The target was the protein component of ribonuclease P from Burkholderiaceae, a subunit of the enzyme that trims the 5′ ends of precursor tRNAs. The binding site spanned the face and edge of a β-sheet, with neighbouring helices and loops, and mixed hydrophobic patches with many basic side chains.

Target sequence: MGPHAYPKAARLTKTDEFSSVFALRPVRRSRHFVLYVRANGHPQARLGVVIGKKFAKRAVERNLIKRQCRELFRLRQPSLGGRDVLIRLHAKFPRQDVPTVAAFKRICREELSHLFEIATRPLPAPPAPSAPAPTVSAPAAAGGTP

Starting design, an 83-residue minibinder: GPPLFAGFKNDDYGFVDMDAKDFLELIIRESGLSPEAKRIIARAYYLAAQGDKEAARAELEKILDPENAEELLAIIEQVIDDQ

Predicted structure:
Amino acid sequence: MGPHAYPKAARLTKTDEFSSVFALRPVRRSRHFVLYVRANGHPQARLGVVIGKKFAKRAVERNLIKRQCRELFRLRQPSLGGRDVLIRLHAKFPRQDVPTVAAFKRICREELSHLFEIATRPLPAPPAPSAPAPTVSAPAAAGGTP
Amino acid sequence: GPPLFAGFKNDDYGFVDMDAKDFLELIIRESGLSPEAKRIIARAYYLAAQGDKEAARAELEKILDPENAEELLAIIEQVIDDQ
């Protein structure tokens, strides 16, 4: 089957075709954030952060997330060279989980620290012809070749 | 794939200023959508901008499962709300 055997796939509602419409695939999701990473062809890493006001209505919250991302990005800069890294806030923080700004900051730091560590791992490669797949774990977990 | 931030400016530290509209355009660019799918998304955007979220969701569900349609609608609404 050729790579374009289904030119009308974007009109179909089949489960697989639905999923492929979002071809920008996350490397990892945490409870509140999504990580995307792509090689950029340059020695310098770059960071983008997308924070919809729908998910963090207060400017102080959005600025806190951006600051945390910038700090973690700078700490990891030597290991992120050649990569575009994008962090997206994709869920609200229920009030009961973040009763204080300190609780909000702690949760963001924990999740973002983990995502930036994952961003330093080897990027997924095309299937290797001779090496066994590294893991049985879910592809979102970055298997045995993270 | 091409660099995610192709066409964006970054500061001396590599930080790219990106808003919800930039992200929506990036998703559309990266998804390899047919012209028909792009028209569906454009119509969904128009309907959401008119305040008709249910019609916008119904348009997106022509090409996306309900979970992905709700996610894309949330991004579209954020773009509209940021205006």
């Amino acid at each position: 089957m050729g790579p374009h055997a289904y030119p009308k796939a974007a009109r179909l509602t089949k489960t697989d075709e639905f999923s492929s419409v979002f071809a920008l695939r996350p490397v990892r999701r945490s409870r509140h954030f999504v990580l995307y990473v792509r090689a950029n062809g340059h020695p310098q890493a770059r960071l983008g952060v997308v924070i919809g006001k729908k998910f963090a209505k207060r400017a102080v919250e959005r600025n806190l997330i951006k600051r945390q991302c910038r700090e973690l990005f700078r700490l990891r800069q030597p290991s992120l060279g050649g990569r575009d890294v994008l962090i997206r806030l994709h869920a609200k923080f229920p009030r009961q989980d973040v009763p204080t700004v300190a609780a909000f900051k702690r949760i963001c730091r924990e999740e973002l620290s983990h995502l930036f560590e994952i961003a330093t791992r080897p990027l997924p490669a095309p299937p290797a012809p001779s090496a066994p797949a590294p893991t049985v774990s879910a592809p979102a977990a970055a298997g045995g070749t993270p | 794939g091409p660099p995610l931030f192709a066409g964006f400016k970054n500061d001396d530290y590599g930080f790219v200023d990106m808003d919800a509209k930039d992200f929506l355009e990036l998703i559309i660019r990266e998804s390899g959508l047919s012209p028909e799918a792009k028209r569906i998304i454009a119509r969904a955007y128009y309907l959401a901008a008119q305040g008709d979220k249910e019609a916008a969701r119904a348009e997106l569900e022509k090409i996306l499962d309900p979970e992905n349609a709700e996610e894309l609608l949330a991004i579209i609404e954020q773009v509209i709300d940021d205006q």

At the outset, the binder's strand paired with target Leu47, its first helix lay against the sheet, and its fourth helix offered glutamates to target Arg29, Lys54 and Arg88. All structures and binding changes here came from computer prediction, with nothing measured at the bench.

Each trial mutated the best design so far, called the template, and was compared with it. Mutated residues belong to the binder, and the partners they touch belong to the target.

## Trial 1

We begin with P2N/A20P/N68A. Pro2, in the N-terminal loop, made a backbone hydrogen bond to Arg38. Ala20, in the first helix, grazed Val50, and Asn68, in the fourth, rested on Phe22.

The predicted effect was positive, and this became the template. In a shifted pose, Asn2 only brushed Arg46, Pro20 lay against Ile51 and Gly52, and Ala68 met Leu24. Binder Val16 gained backbone pairing with Val49, and binder Asp17 a salt bridge to Lys66. Closer strand pairing probably outweighed the loop contacts that were lost.

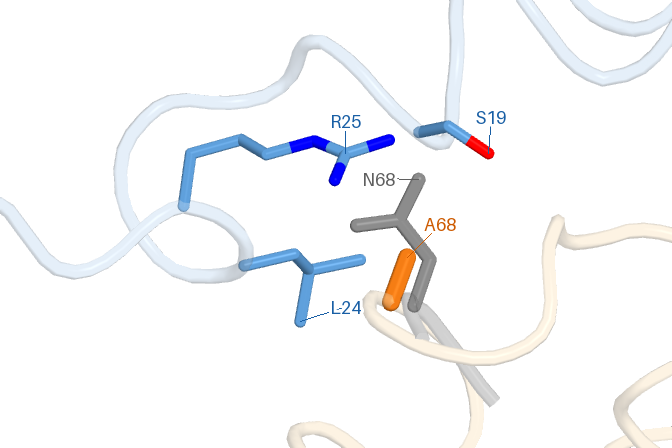
N68A near target Ser19, Leu24 and Arg25, with the old binder laid onto the new pose (old side chain gray, new orange, target blue). Dashes in these pictures mark polar contacts in a single prediction; a bond that most other predictions lack is treated as absent in the text.

## Trial 2

Next came P20D/E71G/A74Y. Pro20 sat against Ile51 and Gly52. In the fourth helix, Glu71 touched Pro26, hydrogen-bonded to Tyr36 and formed salt bridges with Arg29 and Arg88, while Ala74 skimmed Arg88.

Predicted affinity was far lower. The binder moved, leaving Asp20 and Gly71 with only glancing contacts, although Tyr74 bonded to the His90 backbone. Removing the carboxylate from between the arginines was a likely cost, and glycine also tends to destabilize helices.

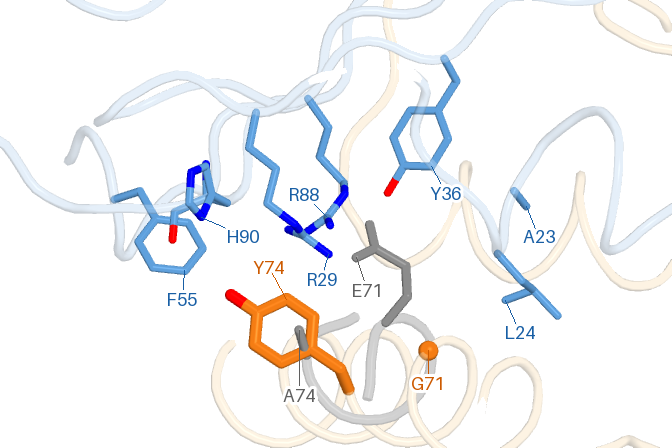
E71G and A74Y with target Arg29, Tyr36, Arg88 and His90.

## Trial 3

In P3F/E67P/A68F, loop residue Pro3 had no lasting partner. In the fourth helix, Glu67 paired with Arg25 and Ala68 touched Leu24.

The modelled interface deteriorated. Phe3 reached His42 and Arg46, and Phe68 reached Arg25 and Pro26, but Pro67 touched nothing steadily and binder Asp65 also lost its salt bridge to Arg25. A bulky ring beside a helix proline may have forced the accompanying change of pose.

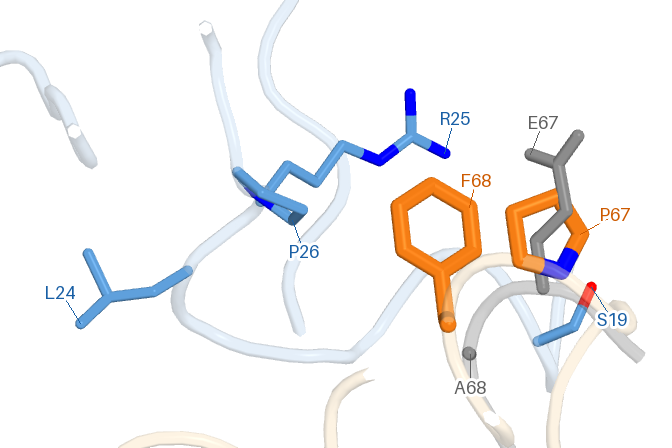
A68F and E67P beside target Leu24, Arg25 and Pro26.

## Trial 4

E30S/I75L/Q78K involved both interface helices. Glu30, in the first, paired with Arg38. In the fourth, Ile75 leaned on Arg88, and Gln78 touched Phe55 and hydrogen-bonded to Arg88 and the Leu89 backbone.

Here the predicted effect was strongly negative. Ser30 merely grazed Leu24, Leu75 and Lys78 lost steady contact, and the displaced strand let go of Val49. Removing an acid and adding a base probably suited this arginine-rich surface poorly.

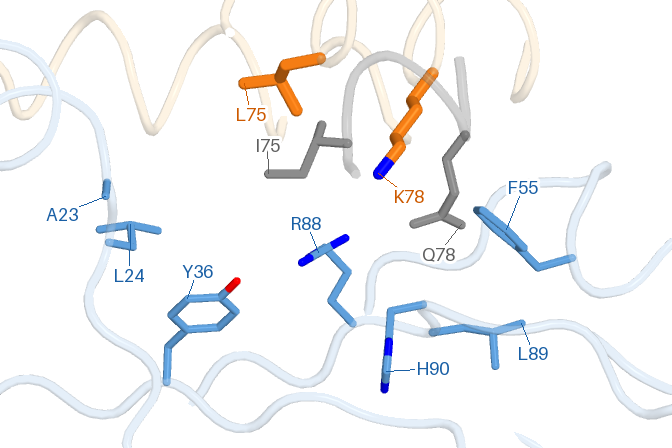
Q78K and I75L near target Phe55, Arg88 and Leu89.

## Trial 5

Then came G14E/F23V/D82Y. Gly14, in the strand, paired with the Leu47 backbone. Phe23, in the first helix, covered Tyr36, Val50, Leu86 and Arg88. Near the C-terminus, Asp82 touched Gly52 and bonded to the backbone of Lys53 and Lys54.

The modelled interface deteriorated severely, and no reliable pose emerged. Crowding at the glycine, lost hydrophobic cover or lost hydrogen bonds could each have contributed.

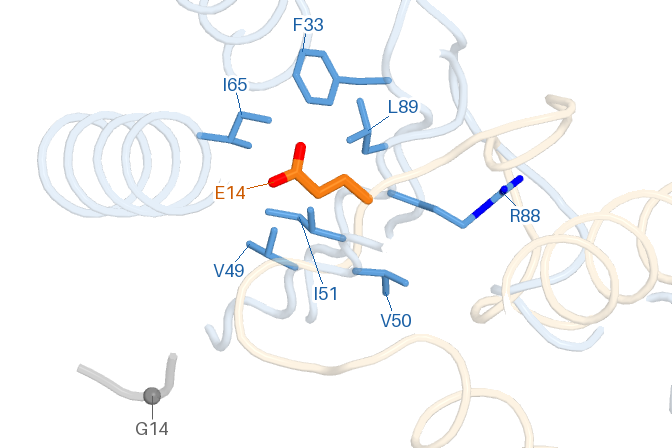
G14E, with the variant laid onto the earlier pose, near target Val49, Val50 and Ile51.

## Trial 6

With L4Y/A74E/D81A, loop residue Leu4 had no stable contact to give up. In the fourth helix, Ala74 skimmed Arg88 and Asp81 rested against Lys54.

Predicted affinity was higher, making this the new template. Glu74 formed salt bridges with Arg29 and Arg88, Tyr4 brushed Arg38 and Asp84, and Ala81 stayed against Lys54. Binder Phe5 also picked up Asp84. The added acid beside the arginines was the most plausible contributor, though it was not tested alone.

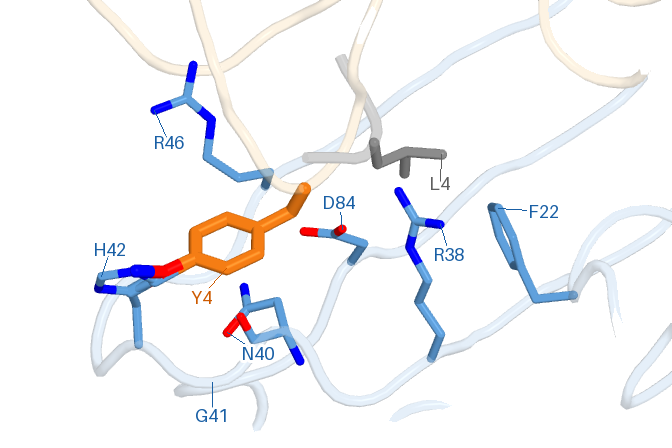
L4Y near target Arg38, Arg46 and Asp84.

## Trial 7

F5V/D17F/E71A touched separate regions. Loop residue Phe5 lay against Phe22, Arg46 and Asp84, and strand residue Asp17 paired with Lys66. Glu71 engaged Arg29, Tyr36 and Arg88, and touched Leu24 and Pro26.

The predicted effect was negative, and the pose moved. Val5 disengaged, Phe17 touched Lys66 without a charge to offer, and Ala71 kept only Leu24. The missing salt bridges probably explained much of the decline.

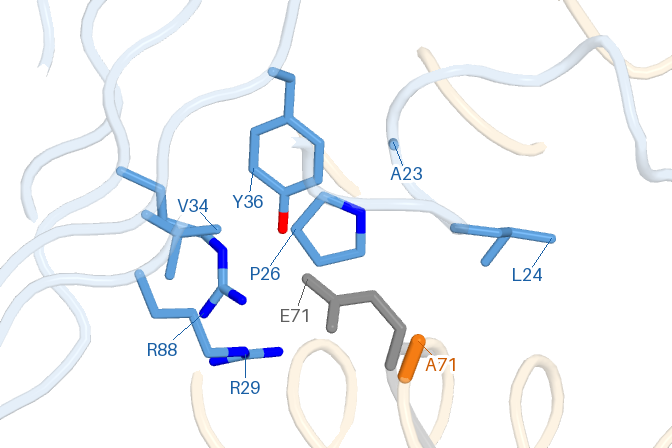
E71A with target Leu24, Arg29, Tyr36 and Arg88.

## Trial 8

Before Y4L/Q78M/D82E, Tyr4 brushed Arg38 and Asp84, Gln78 bonded to Arg88 and Leu89, and Asp82 held the backbone of Lys53 and Lys54.

Predicted affinity came out lower. Leu4 settled against Leu24 and Asp84, and Met78 against Val50, Gly52 and Arg88, while Glu82 held only Lys53. As the binder shifted, its loop gained contacts but Val16 lost its pairing with Val49. The added packing apparently could not replace the lost hydrogen bonds.

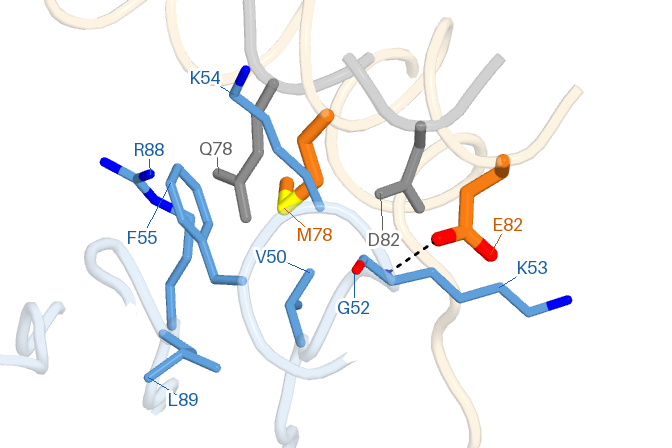
Q78M and D82E near target Val50, Lys53, Lys54 and Arg88.

## Trial 9

In Y4F/F5W/L72K, Tyr4 had light contact with Arg38 and Asp84, Phe5 touched Phe22, Arg46 and Asp84, and Leu72, in the fourth helix, met Leu24.

The modelled interface deteriorated sharply. Phe4 found Leu24 and Arg38, Trp5 spread across the sheet from Arg46 to Leu86, and Lys72 bonded to the backbone of Phe22 and Leu24. Yet the pose changed, and binder Glu71, Ile75 and Ala81 each lost packing. The larger ring or the new charge may have unseated the fourth helix.

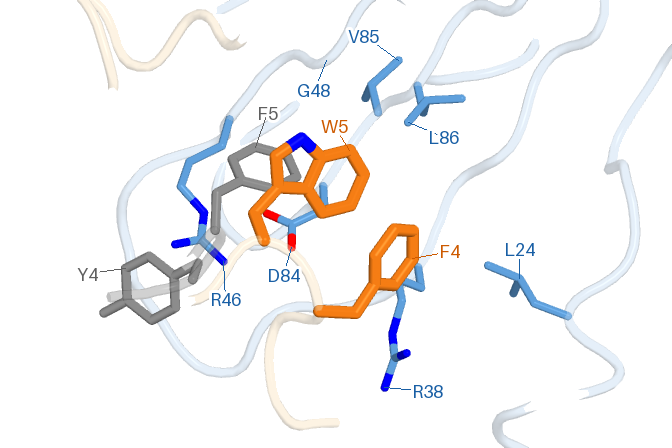
F5W and Y4F against target Leu24, Arg38, Arg46, Asp84 and Leu86.

## Trial 10

F5V/F15V/A81K again replaced Phe5, the neighbour of Phe22, Arg46 and Asp84. Strand residue Phe15 contacted Leu47, Val49, Lys66 and Arg70, and Ala81 touched Lys54.

Predicted affinity was essentially unchanged, so the template stayed. Val5 disengaged, but binder Phe8 moved onto Phe22 and Leu47, perhaps compensating. Val15 touched Leu47, Arg70 and Phe73, Lys81 engaged Lys54 and Phe55, and binder Asp17 switched its salt bridge to Arg70. The tolerance of F5V here pointed toward the other mutations in trial 7.

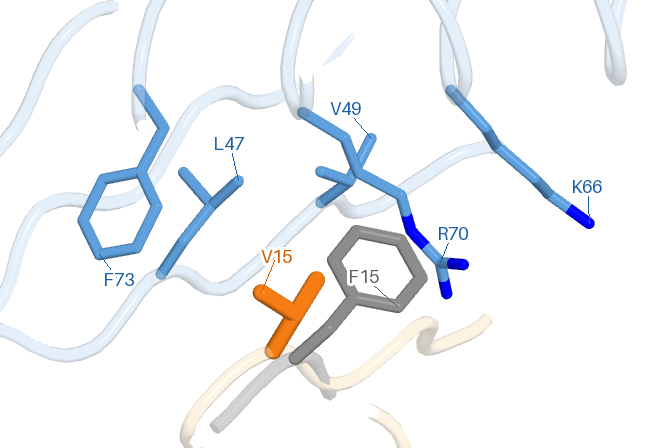
F15V among target Leu47, Val49, Lys66, Arg70 and Phe73.

## Trial 11

In F15P/F23Q/L33F, Phe15 again started against Leu47, Val49, Lys66 and Arg70. Phe23 covered Ala23, Tyr36, Val50, Leu86 and Arg88, and loop residue Leu33 touched Phe18.

The predicted effect was neutral, and nothing was carried forward. Pro15 retained Leu47 and Arg70, although binder Gly14 lost its backbone pairing, and Phe33 retained Phe18. Gln23 still lay on Val50 and Leu86 while bonding to Tyr36 and the Ala23 backbone, so polar contacts may have stood in for the ring.

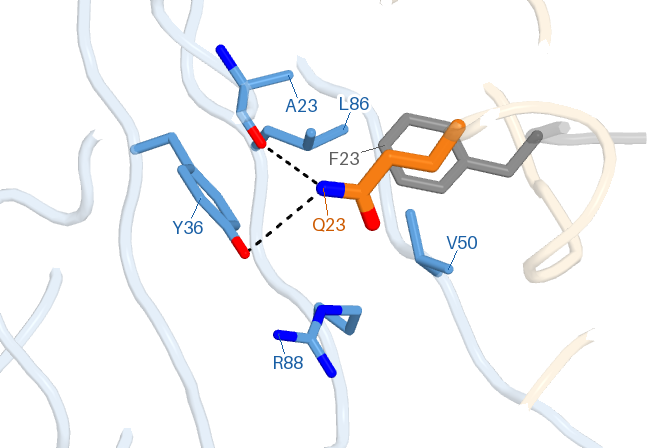
F23Q with target Ala23, Tyr36, Val50 and Leu86.

## Trial 12

Y4R/D17N/L64D altered charges. Tyr4 skimmed Arg38 and Asp84, Asp17 paired with Lys66, and loop residue Leu64 lay between Phe18 and Leu24.

The modelled interface deteriorated and the pose shifted. Arg4 and Asp64 found no steady partners, while Asn17 touched Lys66 without a salt bridge. Both the neutralized acid and the charge placed at a hydrophobic patch were plausible costs.

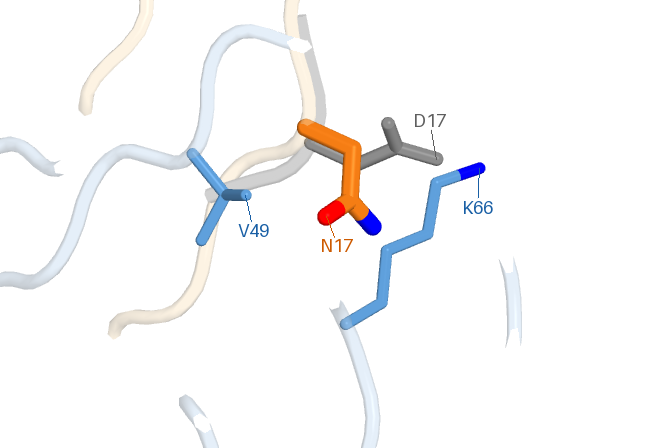
D17N near target Val49 and Lys66, with the old binder laid onto the new pose.

## Trial 13

F15A/I27V/E74P returned to Phe15 and its partners Leu47, Val49, Lys66 and Arg70. Ile27, in the first helix, touched Val21, Ala23 and Leu24, and Glu74 paired with Arg29 and Arg88.

Predicted affinity was much lower. In the altered pose, Ala15 kept only Leu47, Val27 only Leu24, and Pro74 no steady partner. The smaller side chains probably left gaps, while proline removed a charge and may have distorted the helix.

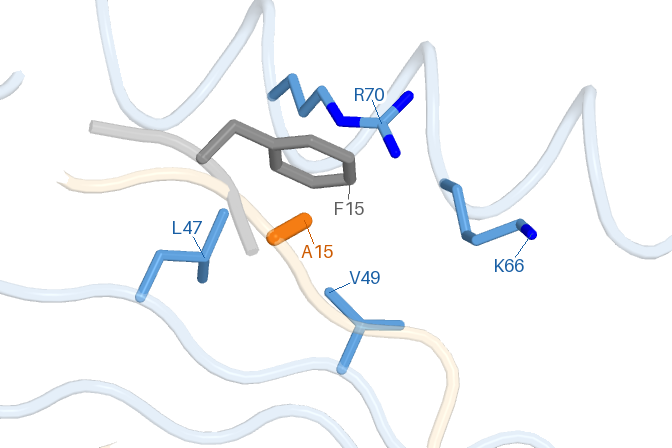
F15A with target Leu47, Val49, Lys66 and Arg70.

## Trial 14

Before F23W/L33W/E67D, Phe23 spanned the patch from Ala23 to Tyr36 and Arg88, Leu33 touched Phe18, and Glu67 only brushed Arg25.

The predicted effect was negative. Trp23 kept Ala23, Val50 and Leu86 and added Phe22, but lost Tyr36 and Arg88. Neither Trp33 nor Asp67 held a partner. The binder had moved, perhaps because the tryptophans were too large for their places.

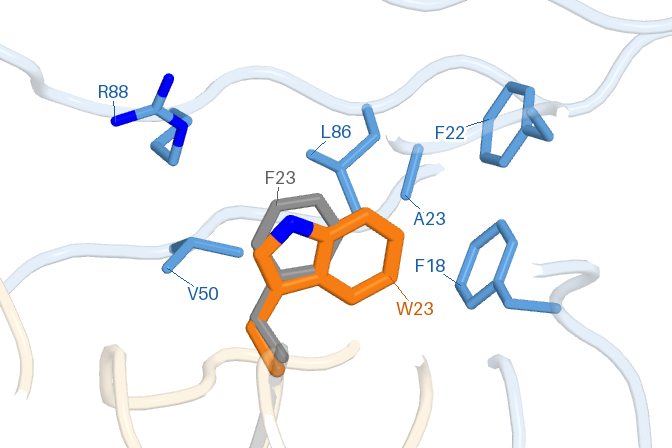
F23W near target Phe22, Ala23, Val50 and Leu86, with the old binder laid onto the new pose.

## Trial 15

In M18Y/I27L/I75E, strand residue Met18 touched Val50 and paired with the backbone of Val49 and Ile51. Ile27 met Val21, Ala23 and Leu24, and Ile75 leaned on Arg88.

The predicted effect was severely negative, with no dependable pose to inspect. Reshaping these hydrophobic residues may have disturbed the interface or the binder's own core, but the cause remained unresolved.

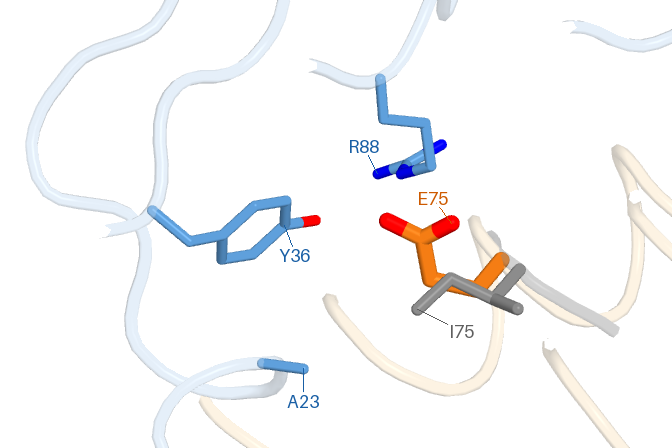
I75E near target Ala23, Tyr36 and Arg88, with the variant laid onto the earlier pose.

## Trial 16

With N10P/F15H/Q78D, loop residue Asn10 had no steady partner. Phe15 lay on its patch around Leu47 and Arg70, and Gln78 touched Phe55 and bonded to Arg88 and Leu89.

The modelled interface held about level, leaving the template in place. Pro10 stayed clear, His15 touched Leu47, Arg70 and Phe73, and binder Asp17 again switched to Arg70. Asp78 kept Phe55 and formed a salt bridge with Arg88, which plausibly replaced the glutamine's hydrogen bond.

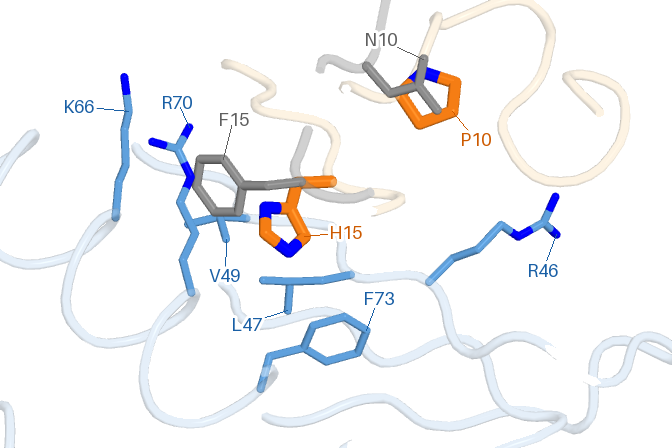
F15H and N10P with target Arg46, Leu47, Arg70 and Phe73.

## Trial 17

Y4F/N10F/Q78M replaced Tyr4, lightly touching Arg38 and Asp84, the unengaged Asn10, and Gln78, bonded to Arg88 and Leu89.

Predicted affinity was lower. Phe4 spread over Tyr36, Arg38, Asp84 and Leu86, Phe10 reached Arg46, and Met78 touched Val50, Gly52, Phe55 and Arg88. However, binder Met18 lost its pairing with Ile51. As in trial 8, extra packing seemed a poor exchange for hydrogen bonds.

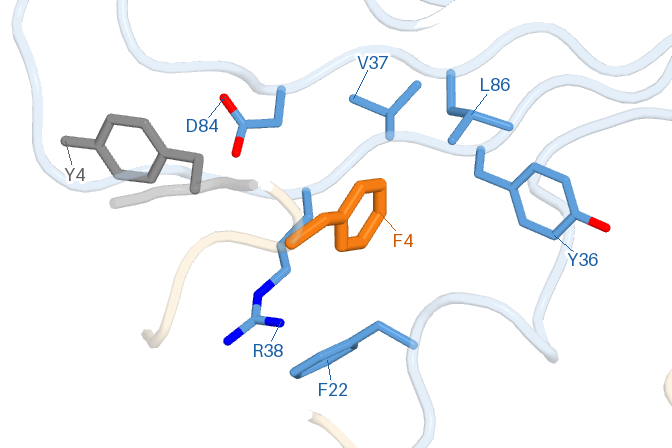
Y4F near target Tyr36, Arg38, Asp84 and Leu86, with the old binder laid onto the new pose.

## Trial 18

In F5Q/E67M/A68Y, Phe5 lay against Phe22, Arg46 and Asp84, Glu67 brushed Arg25, and Ala68 met Leu24.

The modelled interface deteriorated. Gln5 and Met67 had no steady partners, and Tyr68 reached Phe22 and Arg25. The pose shifted, pulling binder Ile27 off Leu24 and Leu33 off Phe18. As in trial 3, a ring at position 68 may have been too bulky.

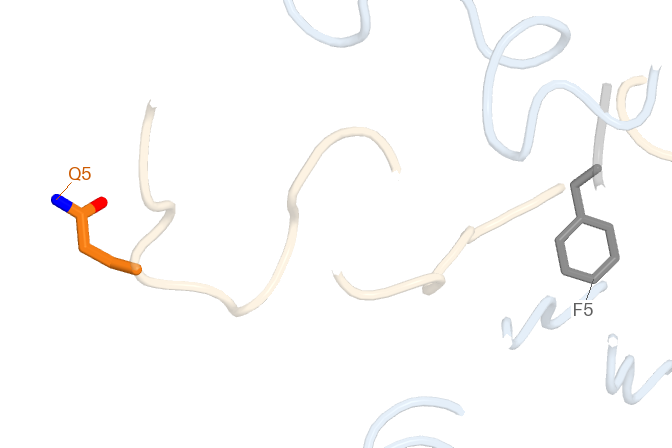
F5Q, with the old binder laid onto the new pose and no target residue near enough to be drawn.

## What the target wants

The best design came from trial 6, combining P2N/A20P/N68A with L4Y/A74E/D81A. Its interface was modelled with confidence, and its predicted affinity was far higher than the starting design's.

Final sequence: GNPYFAGFKNDDYGFVDMDPKDFLELIIRESGLSPEAKRIIARAYYLAAQGDKEAARAELEKILDPEAAEELLEIIEQVIADQ

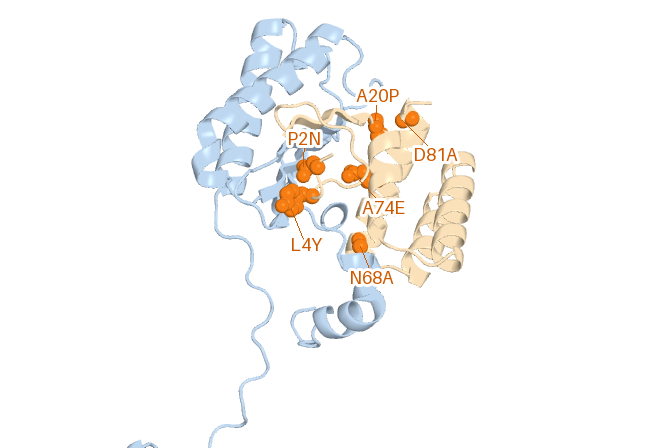
The final complex, with the target pale blue, the binder pale orange and side chains that differ from the start as orange spheres.

Because mutations always came in groups, the lessons for single positions are inferences. The predictions favored a binder strand, residues 14 to 18, paired with target Leu47, Val49 and Ile51. They favored acids facing the target's bases: Glu71 and Glu74 at Arg29 and Arg88, Asp17 at Lys66 or Arg70, and probably Glu30 at Arg38. Position 78 did best with glutamine or aspartate bonding to Arg88, and Asp82 suited the target backbone at Lys53 and Lys54.

Elsewhere the predictions favored packing of the right size. Binder position 15 accepted phenylalanine, valine, proline or histidine, all of which reached target Leu47 and Arg70. Position 23 accepted phenylalanine or glutamine, spanning Tyr36, Val50 and Leu86. Binder Ile27, Leu64, Ala68 and Leu72 surrounded target Leu24, and Ile75 leaned on Arg88; no design replacing them matched the template.

The predictions disfavored removing the interface acids, placing lysine or methionine at 78, putting proline at 67 or 74, and adding oversized rings at 5, 23 or 68. Extra contacts from the binder's N-terminal loop did not make up for a loosened strand or fourth helix.